Side-chain swaps in a nanobody against a sigma-70 region 2 domain protein

The starting design was a 114-residue nanobody (VHH), modelled against a largely helical face of the RNA polymerase sigma-70 region 2 domain-containing protein from Telmatocola sphagniphila. All structures and outcomes here were computed rather than measured, so read each binding effect as a prediction.

Target sequence: MLIPMTVPVSIPVLSLEARQQAFVTILPLLETKARFALRDLASPHDREDAVAEVVALAWEHFRQSRPLPASRFIQQIPLFIATVRQRLSSCPV

Starting nanobody: QVQLVESGGGLVQAEGSLRLSCLVSGDVSLPFTIGWYRQAPGKQREFVARIKYSGSTSYADSVRGRFTISKDNSKKTLYLQMGSLQPEDTAVYYCRLVAPRRYWGQGTQVTVSS

Predicted structure:
């Protein structure tokens, strides 16, 4: 008996799911660092929006990049925060 | 690419209600945050409500208690249930997605007459 040759086209979904799980493990630290670094923003809702932007930017790099150890990626968190700060100070209405 | 299409805006009397919808199409991966902003004529765009990737919600003080944000993942749709509407709520309402990039919809007009 031979193995069925039909395979569902789901391999990209599995790879994406694995990356999402890996990102979830660093997410609490990322949020903690971002929220602390951005605590000087006057509005709480502006602060949470900025934290969400840091998370989204970090995910973009985490997803696109070749796989990095979480410790290496965590070292990039200050850069993501700085990028969001620059966008906030230079963003037109 | 990701596209956001708002709908449900219109003219409503004070103390009335409206439900806005935002259909999200394209490849959107977790984690993402999605929400509503609004801009009244001559004013800066302001935050209204947000659902974070974790599912937690937040609201601007001016709408807390009157507006409810929710989403239906199976329909890829974000909702804003607006109640107890006042003339001050008159604005163009924008859907905003924070995912690999920042995305905005084109907006839907809400007008609250006194």
């Amino acid at each position: 008996m031979l193995i069925p040759m039909t395979v569902p086209v789901s391999i990209p979904v599995l790879s994406l799911e694995a990356r999402q799980q890996a990102f979830v493990t660093i997410l609490p630290l990322l949020e903690t660092k971002a929220r602390f670094a951005l605590r000087d923003l006057a509005s709480p809702h502006d602060r949470e929006d900025a934290v969400a932007e840091v998370v989204a930017l970090a995910w973009e790099h985490f997803r696109q990049s070749r796989p990095l150890p979480a410790s290496r990626f965590i070292q990039q968190i200050p850069l993501f925060i700085a990028t969001v700060r620059q966008r906030l100070s230079s963003c037109p209405v | 690419q990701v596209q956001l299409v708002e709908s449900g805006g219109g003219l409503v009397q004070a103390e009335g209600s409206l439900r806005l919808s935002c259909l999200v199409s394209g490849d959107v991966s977790l984690p993402f945050t999605i929400g509503w902003y609004r801009q009244a004529p001559g004013k800066q765009r302001e935050f209204v409500a947000r659902i974070k990737y974790s599912g937690s919600t937040s609201y601007a003080d001016s709408v807390r208690g009157r507006f409810t944000i929710s989403k239906d993942n199976s329909k890829k749709t974000l909702y804003l249930q607006m109640g107890s509407l006042q003339p001050e709520d008159t604005a163009v309402y924008y859907c905003r997605l924070v995912a690999p990039r920042r995305y905005w919809g084109q907006g839907t007009q809400v007008t609250v007459s006194s």

Numbering is sequential along each chain and follows no antibody scheme. In CDR1, S29 and the L30 backbone hydrogen-bonded to target W59, P31 lay against target F23 and W59, and T33 rested on target A52. Binder Y37, R50 and R96 converged on target D49, while framework F47 leaned on target H45. In CDR2, K52 paired with target E31 and E48, and Y53 met target E31 and V55. In CDR3, V98 covered target A52 and E53, P100 touched target E60, and R102 formed a salt bridge with target E53.

1. Swapping L to I at position 30 left the binder about as potent in predicted binding. The CDR1 backbone kept its hydrogen bond to target W59, isoleucine added contact with target Q20, and the backbone of binder P100 bonded to target R87. These additions brought no clear benefit, so the starting design remained the running best.

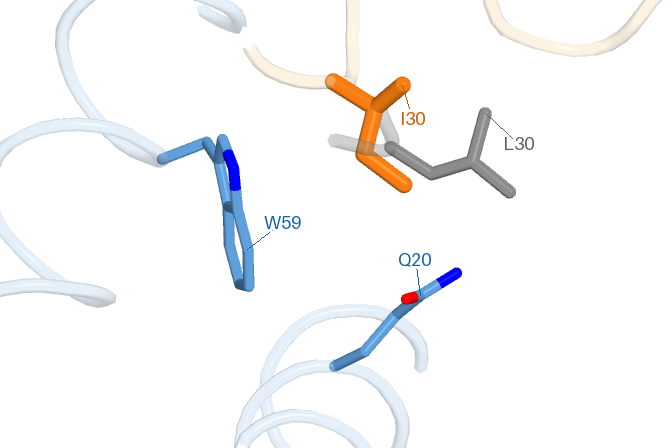
L to I at position 30 beside target Q20 and W59, with the old side chain gray, the new one orange and target residues blue. In every panel, a dashed line is a polar contact in that particular model; a bond that most other predictions lack is treated as absent in the text.

2. The variant with R to L at position 102 was predicted to underperform the running best. Arginine had paired with target E53, and leucine has no charge to offer that carboxylate. The variant could not be placed reliably on the target, so the lost salt bridge was only a likely explanation. The swap was dropped.

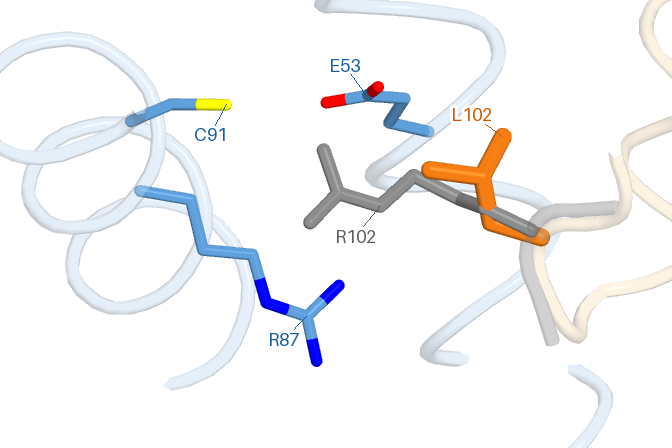
R to L at position 102, with the variant laid onto the earlier pose near target E53, R87 and C91.

3. With L to I at position 30, R to F at position 50 and Y to S at position 53, estimated affinity was lower than that of the running best. No dependable binding geometry emerged. Binder R50 had bonded to target D49 and the H45 backbone, which phenylalanine cannot do, and serine is probably too short to replace tyrosine against target E31 and V55. Since I30 alone had been neutral, suspicion fell on the CDR2 swaps.

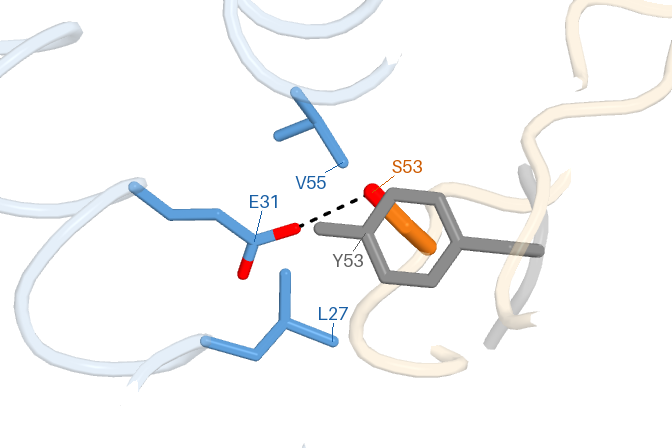
Y to S at position 53, with target L27, E31 and V55.

4. For S to Y at position 29 with V to M at position 98, the predicted change in binding was negligible. Serine had hydrogen-bonded to target W59 and R63, whereas tyrosine found no lasting partner. Methionine kept contact with target A52 and traded target E53 for D49. Binder F32 settled onto target A56 and W59, perhaps offsetting the losses. Neither swap was kept.

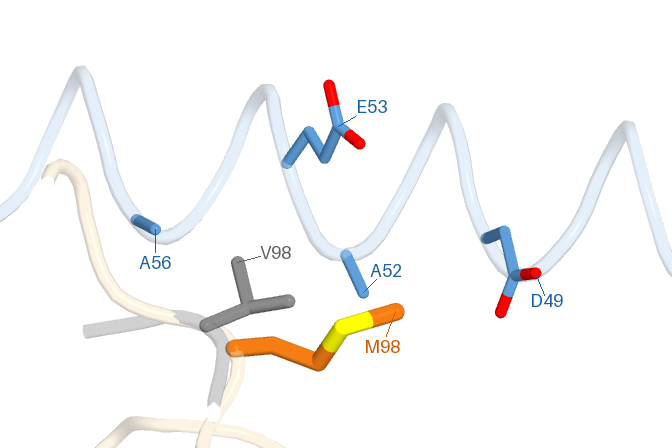
V to M at position 98, with target D49, A52, E53 and A56.

5. Swapping P to F at position 31 made the binder far more potent in predicted binding. Proline had reached only target F23 and W59, while phenylalanine also touched target Q20, V24 and L27. The larger ring probably buried this mostly hydrophobic patch well enough to outweigh the loss of binder L30's backbone bond to target W59. This became the running best.

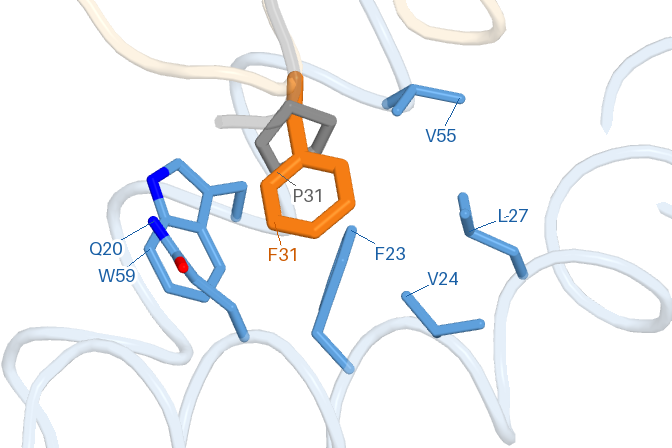
P to F at position 31, with target Q20, F23, V24, L27, V55 and W59.

6. The variant with D to E at position 27, R to L at position 96 and R to N at position 102 underperformed the running best in modelled binding. Salt bridges from binder D27 to target R63 and from binder R96 to target D49 disappeared. Binder R102 had rested on target C91, whereas asparagine only grazed target E53. Lost charge pairing was a plausible cause, though no single swap could be blamed.

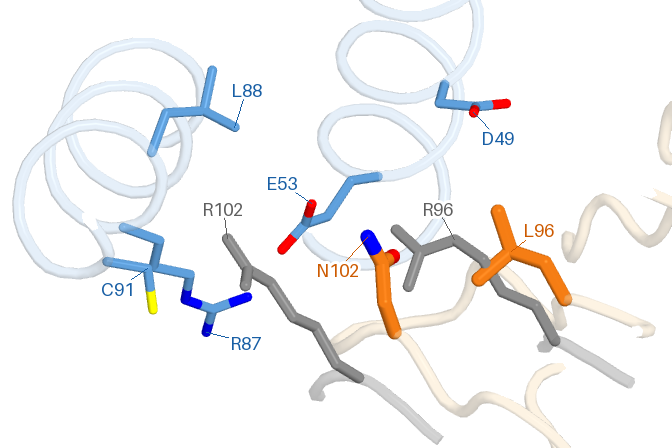
R to N at position 102 and R to L at position 96, with target D49, E53, R87 and C91.

7. With V to Y at position 98, affinity was estimated to be far lower than that of the running best. Valine had sat on target A52 and E53, while tyrosine lay against target A52 and D49 and hydrogen-bonded to the latter. Binder K52 also switched from target E48 to E31. The ring may have crowded the polar network around target D49, at a cost the new bond could not repay.

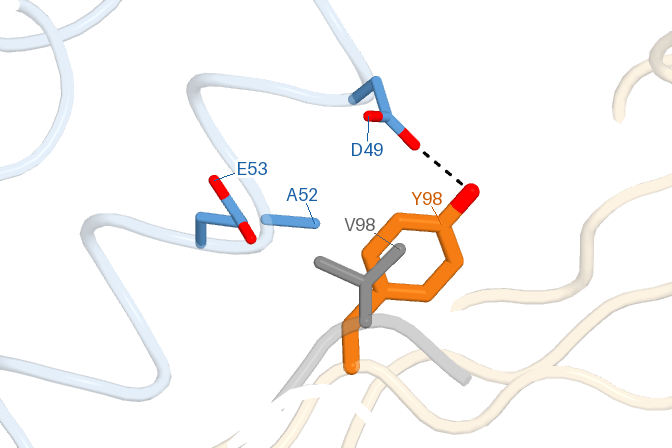
V to Y at position 98, with target D49, A52 and E53.

8. For F to I at position 32 with S to D at position 58, the computed change in binding was an increase. The contacts did not explain it well. Isoleucine gave up phenylalanine's contact with target A56, and aspartate put a negative charge near target E48, where serine had had no stable partner. Elsewhere, binder R102 gained packing against target E53, and binder F31 lost target Q20. Both swaps were carried forward.

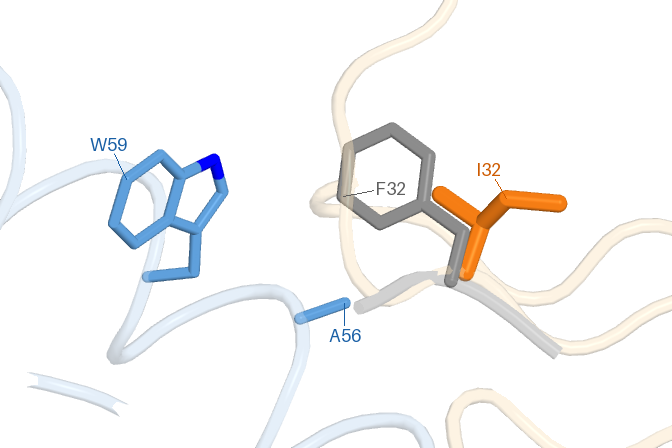
F to I at position 32, with target A56 and W59.

9. Swapping T to S at position 33 rendered the binder far less potent in predicted binding. Threonine had rested on target A52, and the serine variant had no trustworthy placement. Serine lacks only a methyl group, which in this design may have filled a small gap or steadied the local backbone. Threonine stayed.

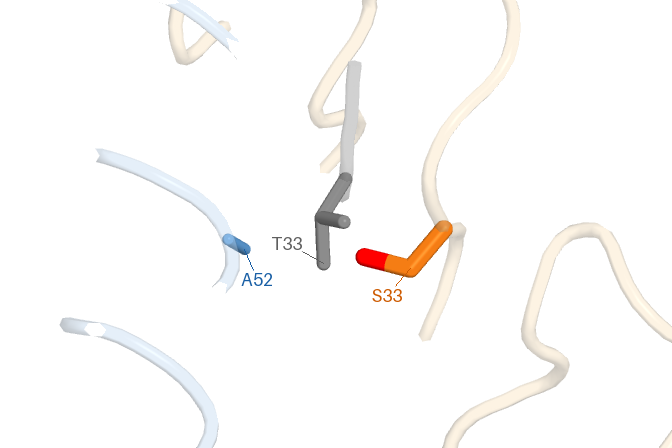
T to S at position 33, with target A52.

10. The variant with Y to I at position 53 was predicted to underperform the running best. Tyrosine had spanned target L27, E31, A52 and V55, with a hydrogen bond to E31, while isoleucine reached only L27. Binder S29 and L30 also lost their hold on target W59. The site seemed to need more reach than a short, branched side chain offered.

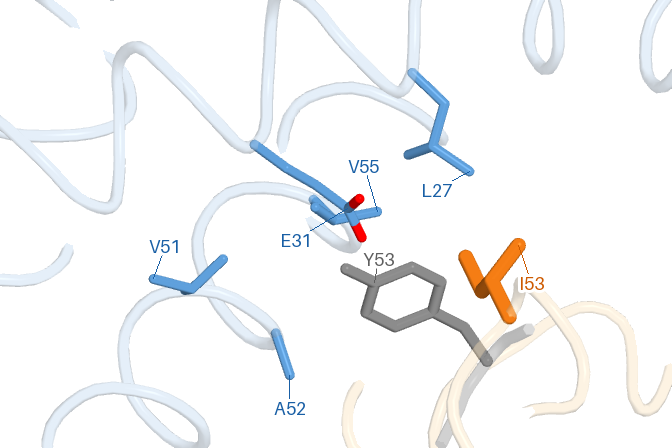
Y to I at position 53, with target L27, E31, A52 and V55.

11. With T to S at position 33 and P to Q at position 100, estimated affinity fell far below that of the running best. Serine only brushed target A52. Proline had touched target A56 and E60 and bonded through its backbone to target R87, but glutamine merely skimmed E60. The nanobody shifted, taking its F31 off target F23, V24 and W59. Given round 9, the serine could have accounted for the drop.

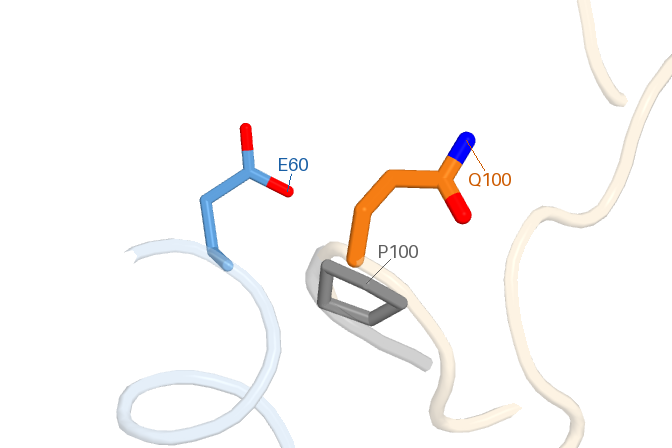
P to Q at position 100 near target E60, with the old binder laid onto the new pose.

12. For L to D at position 30, P to Q at position 100 and R to G at position 101, the predicted effect was a gain in binding. Aspartate replaced leucine's packing against target Q20 with a hydrogen bond, a natural match for an amide, and stayed against target W59. Glutamine kept the target E60 contact and the backbone bond to target R87, which position 101 hardly touched before or after. Binder S29 gained a bond to target E60, binder F31 regained target Q20, and binder R102 bonded to the target R87 backbone. Credit could not be divided, and all three swaps entered the running best.

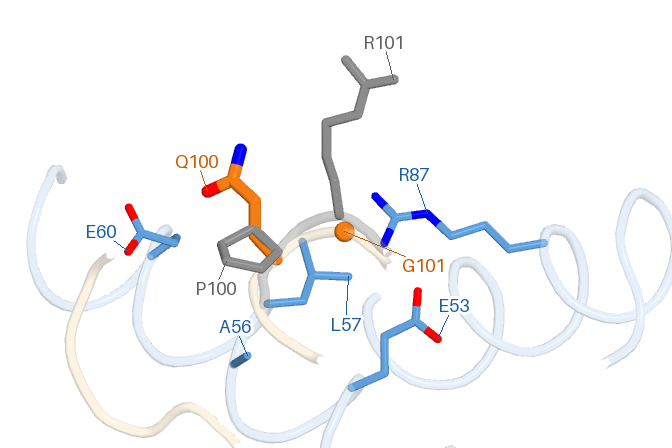
P to Q at position 100 and R to G at position 101, with target E53, A56, E60 and R87.

13. Swapping D to Y at position 30, I to Y at position 32 and T to S at position 33 left predicted binding potency about the same. Binder Y30 lay against target Q20 and W59 without aspartate's hydrogen bond, position 32 still lacked a steady partner, and serine scarcely reached target A52. Binder F31 gained target V55, but the contacts did not show why serine was tolerated here. The running best stood.

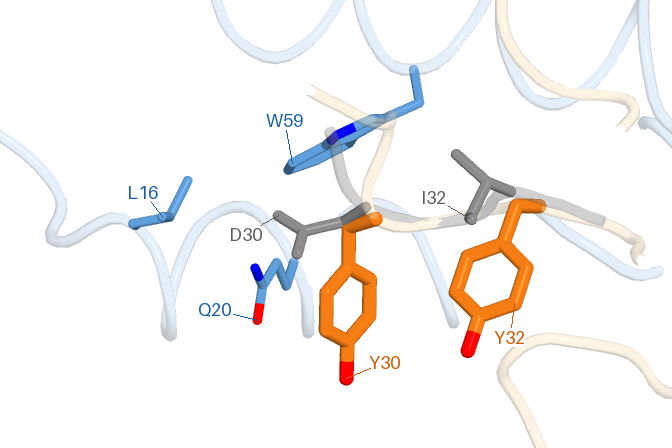
D to Y at position 30 and I to Y at position 32, with target L16, Q20 and W59.

14. The variant with D to F at position 30 and A to S at position 99 underperformed the running best in computed binding. Phenylalanine touched target Q20 and W59 but could not keep the hydrogen bond to Q20, and binder F31 lost that neighbour too. Position 99 only grazed target E53 and A56 with either side chain. The missing bond or an effect of serine on CDR3 could have been responsible.

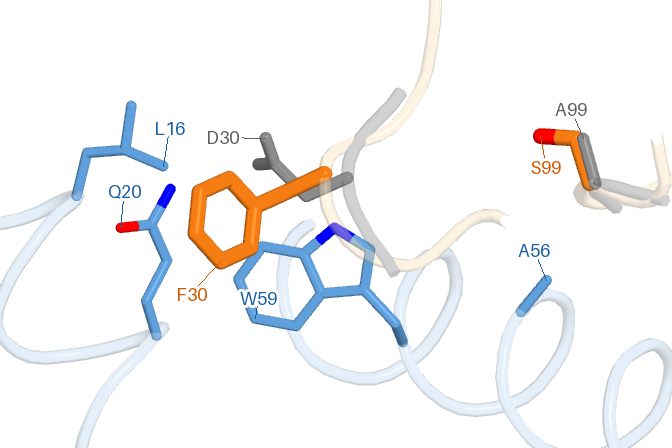
D to F at position 30 and A to S at position 99, with target L16, Q20, A56 and W59.

15. With R to H at position 50, G to I at position 101 and R to G at position 102, affinity was estimated to be far lower than that of the running best. Binder G101 had been peripheral, but R50 had held target D49 and the H45 backbone, and R102 had held target E53 and the R87 and C91 backbones. Removing both arginines from an acidic face was the likely cause, although the variant's position was too uncertain to inspect.

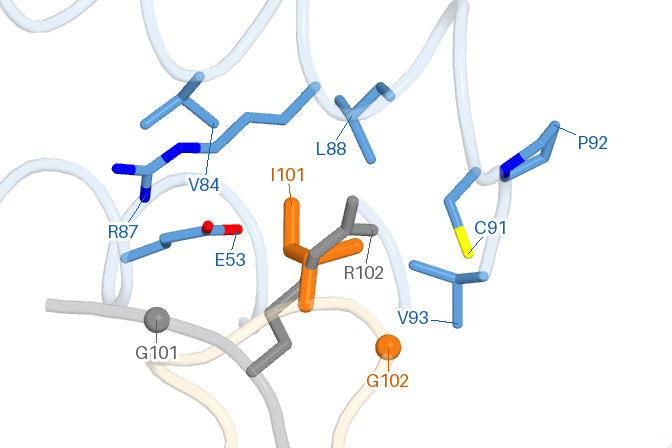
R to G at position 102 and G to I at position 101, with the variant laid onto the earlier pose near target E53, R87, L88 and C91.

16. For S to M at position 29, Y to F at position 53 and R to Y at position 102, the modelled change in binding was a decrease. Methionine touched target E60 but lost serine's bonds to target W59 and E60. Phenylalanine preserved the ring's packing without the bond to target E31. Binder Y102 met target L88 and hydrogen-bonded to target E53, in place of a salt bridge and backbone bonds. Taken together, packing seemed a poor substitute for these polar contacts.

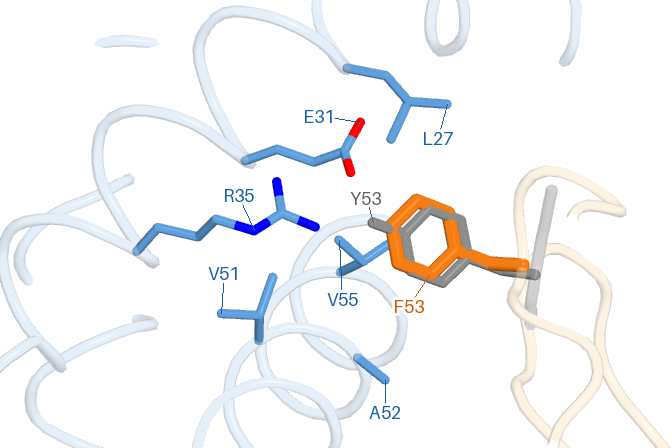
Y to F at position 53, with target L27, E31, A52 and V55.

17. Swapping D to Y at position 30, Y to W at position 53 and A to S at position 99 made the binder less potent in predicted binding. Binder Y30 kept only packing against target Q20, and position 99 remained marginal. Tryptophan left target E31, A52 and V55 for V24 and L27, perhaps because it was too bulky for tyrosine's place. Binder T33 also lost target A52.

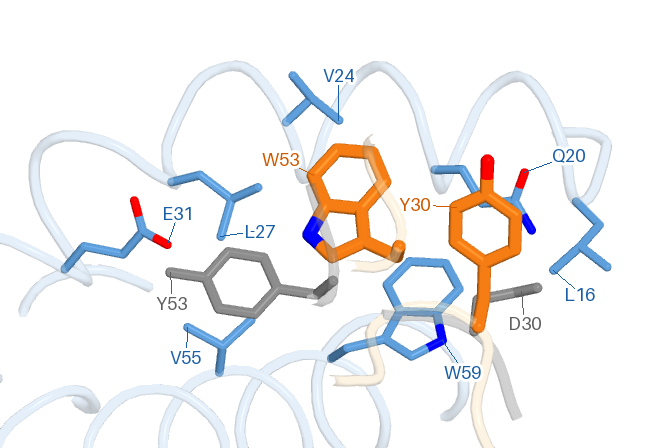
Y to W at position 53 and D to Y at position 30, with target Q20, V24, L27, E31 and W59.

18. The variant with D to Y at position 30 and A to S at position 99 was predicted to underperform the running best, so this pair was unfavourable even without the tryptophan. Tyrosine touched target Q20 and W59 without aspartate's hydrogen bond, while serine, like alanine, hardly met the target. Binder S29 lost its bond to target W59 and binder F31 lost target Q20 and L27, suggesting a less well seated CDR1.

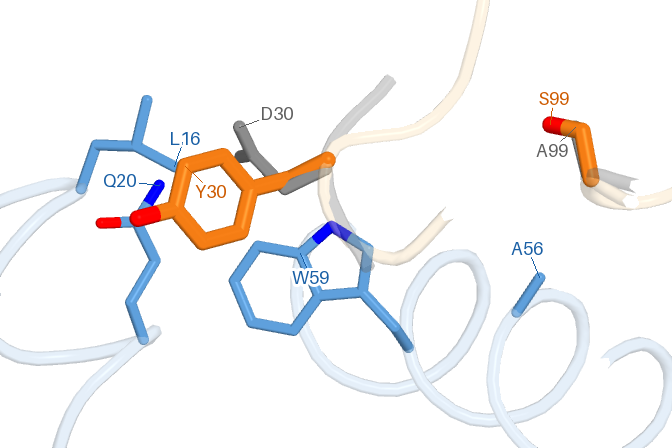
D to Y at position 30 and A to S at position 99, with target L16, Q20, A56 and W59.

19. With T to S at position 33 and Y to W at position 53, estimated affinity was far lower than that of the running best. Serine kept little of threonine's contact with target A52, and tryptophan touched target V24 instead of E31, A52 and V55. Serine alone had caused a large drop in round 9, so tryptophan's share was unclear. Neither swap was kept.

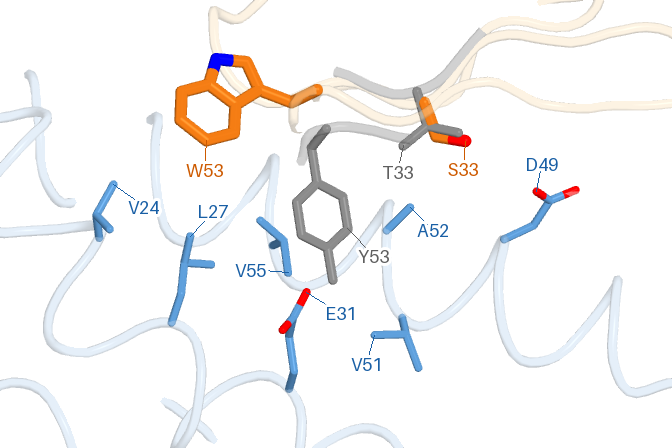
Y to W at position 53 and T to S at position 33, with target V24, E31, A52 and V55.

The best design overall came from round 12, with a confidently modelled interface and far better predicted binding than the start. It carried L to D at position 30, P to F at position 31, F to I at position 32, S to D at position 58, P to Q at position 100 and R to G at position 101.

Final nanobody: QVQLVESGGGLVQAEGSLRLSCLVSGDVSDFITIGWYRQAPGKQREFVARIKYSGSTDYADSVRGRFTISKDNSKKTLYLQMGSLQPEDTAVYYCRLVAQGRYWGQGTQVTVSS

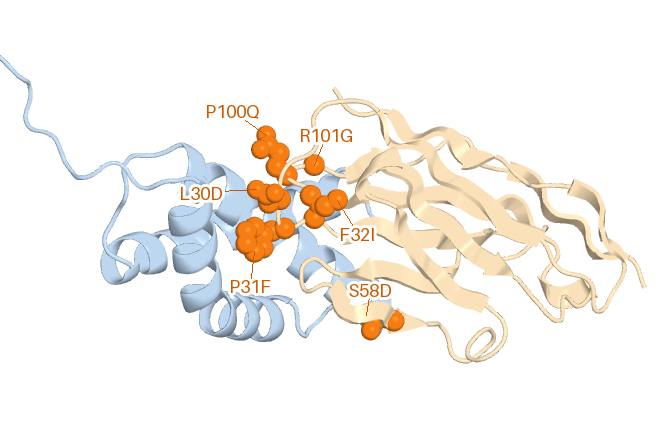
The whole final complex, with the target pale blue, the binder pale orange and side chains that differ from the start as orange spheres.

The predictions most clearly favored phenylalanine at binder position 31, covering the hydrophobic patch of target F23, V24, L27 and W59. They also favored designs that kept arginines at positions 50, 96 and 102, facing target D49 and E53, although only 102 was tested alone. Over target A52, the preferred residues were compact and branched: binder T33 and V98. Tyrosine suited position 53, combining packing with a bond to target E31. Binder S29 and D30 supplied hydrogen bonds in the best design, but their separate value was not established, nor was that of binder I32, D58, Q100 or G101.

The predictions argued against removing those arginines, placing tyrosine at position 98, replacing the tyrosine at 53, or pairing an aromatic residue at 30 with serine at 99. Serine at 33 was costly except in one combination. Overall, they favored an aromatic ring on the hydrophobic patch, small branched side chains over target A52, and positive charge opposite target D49 and E53.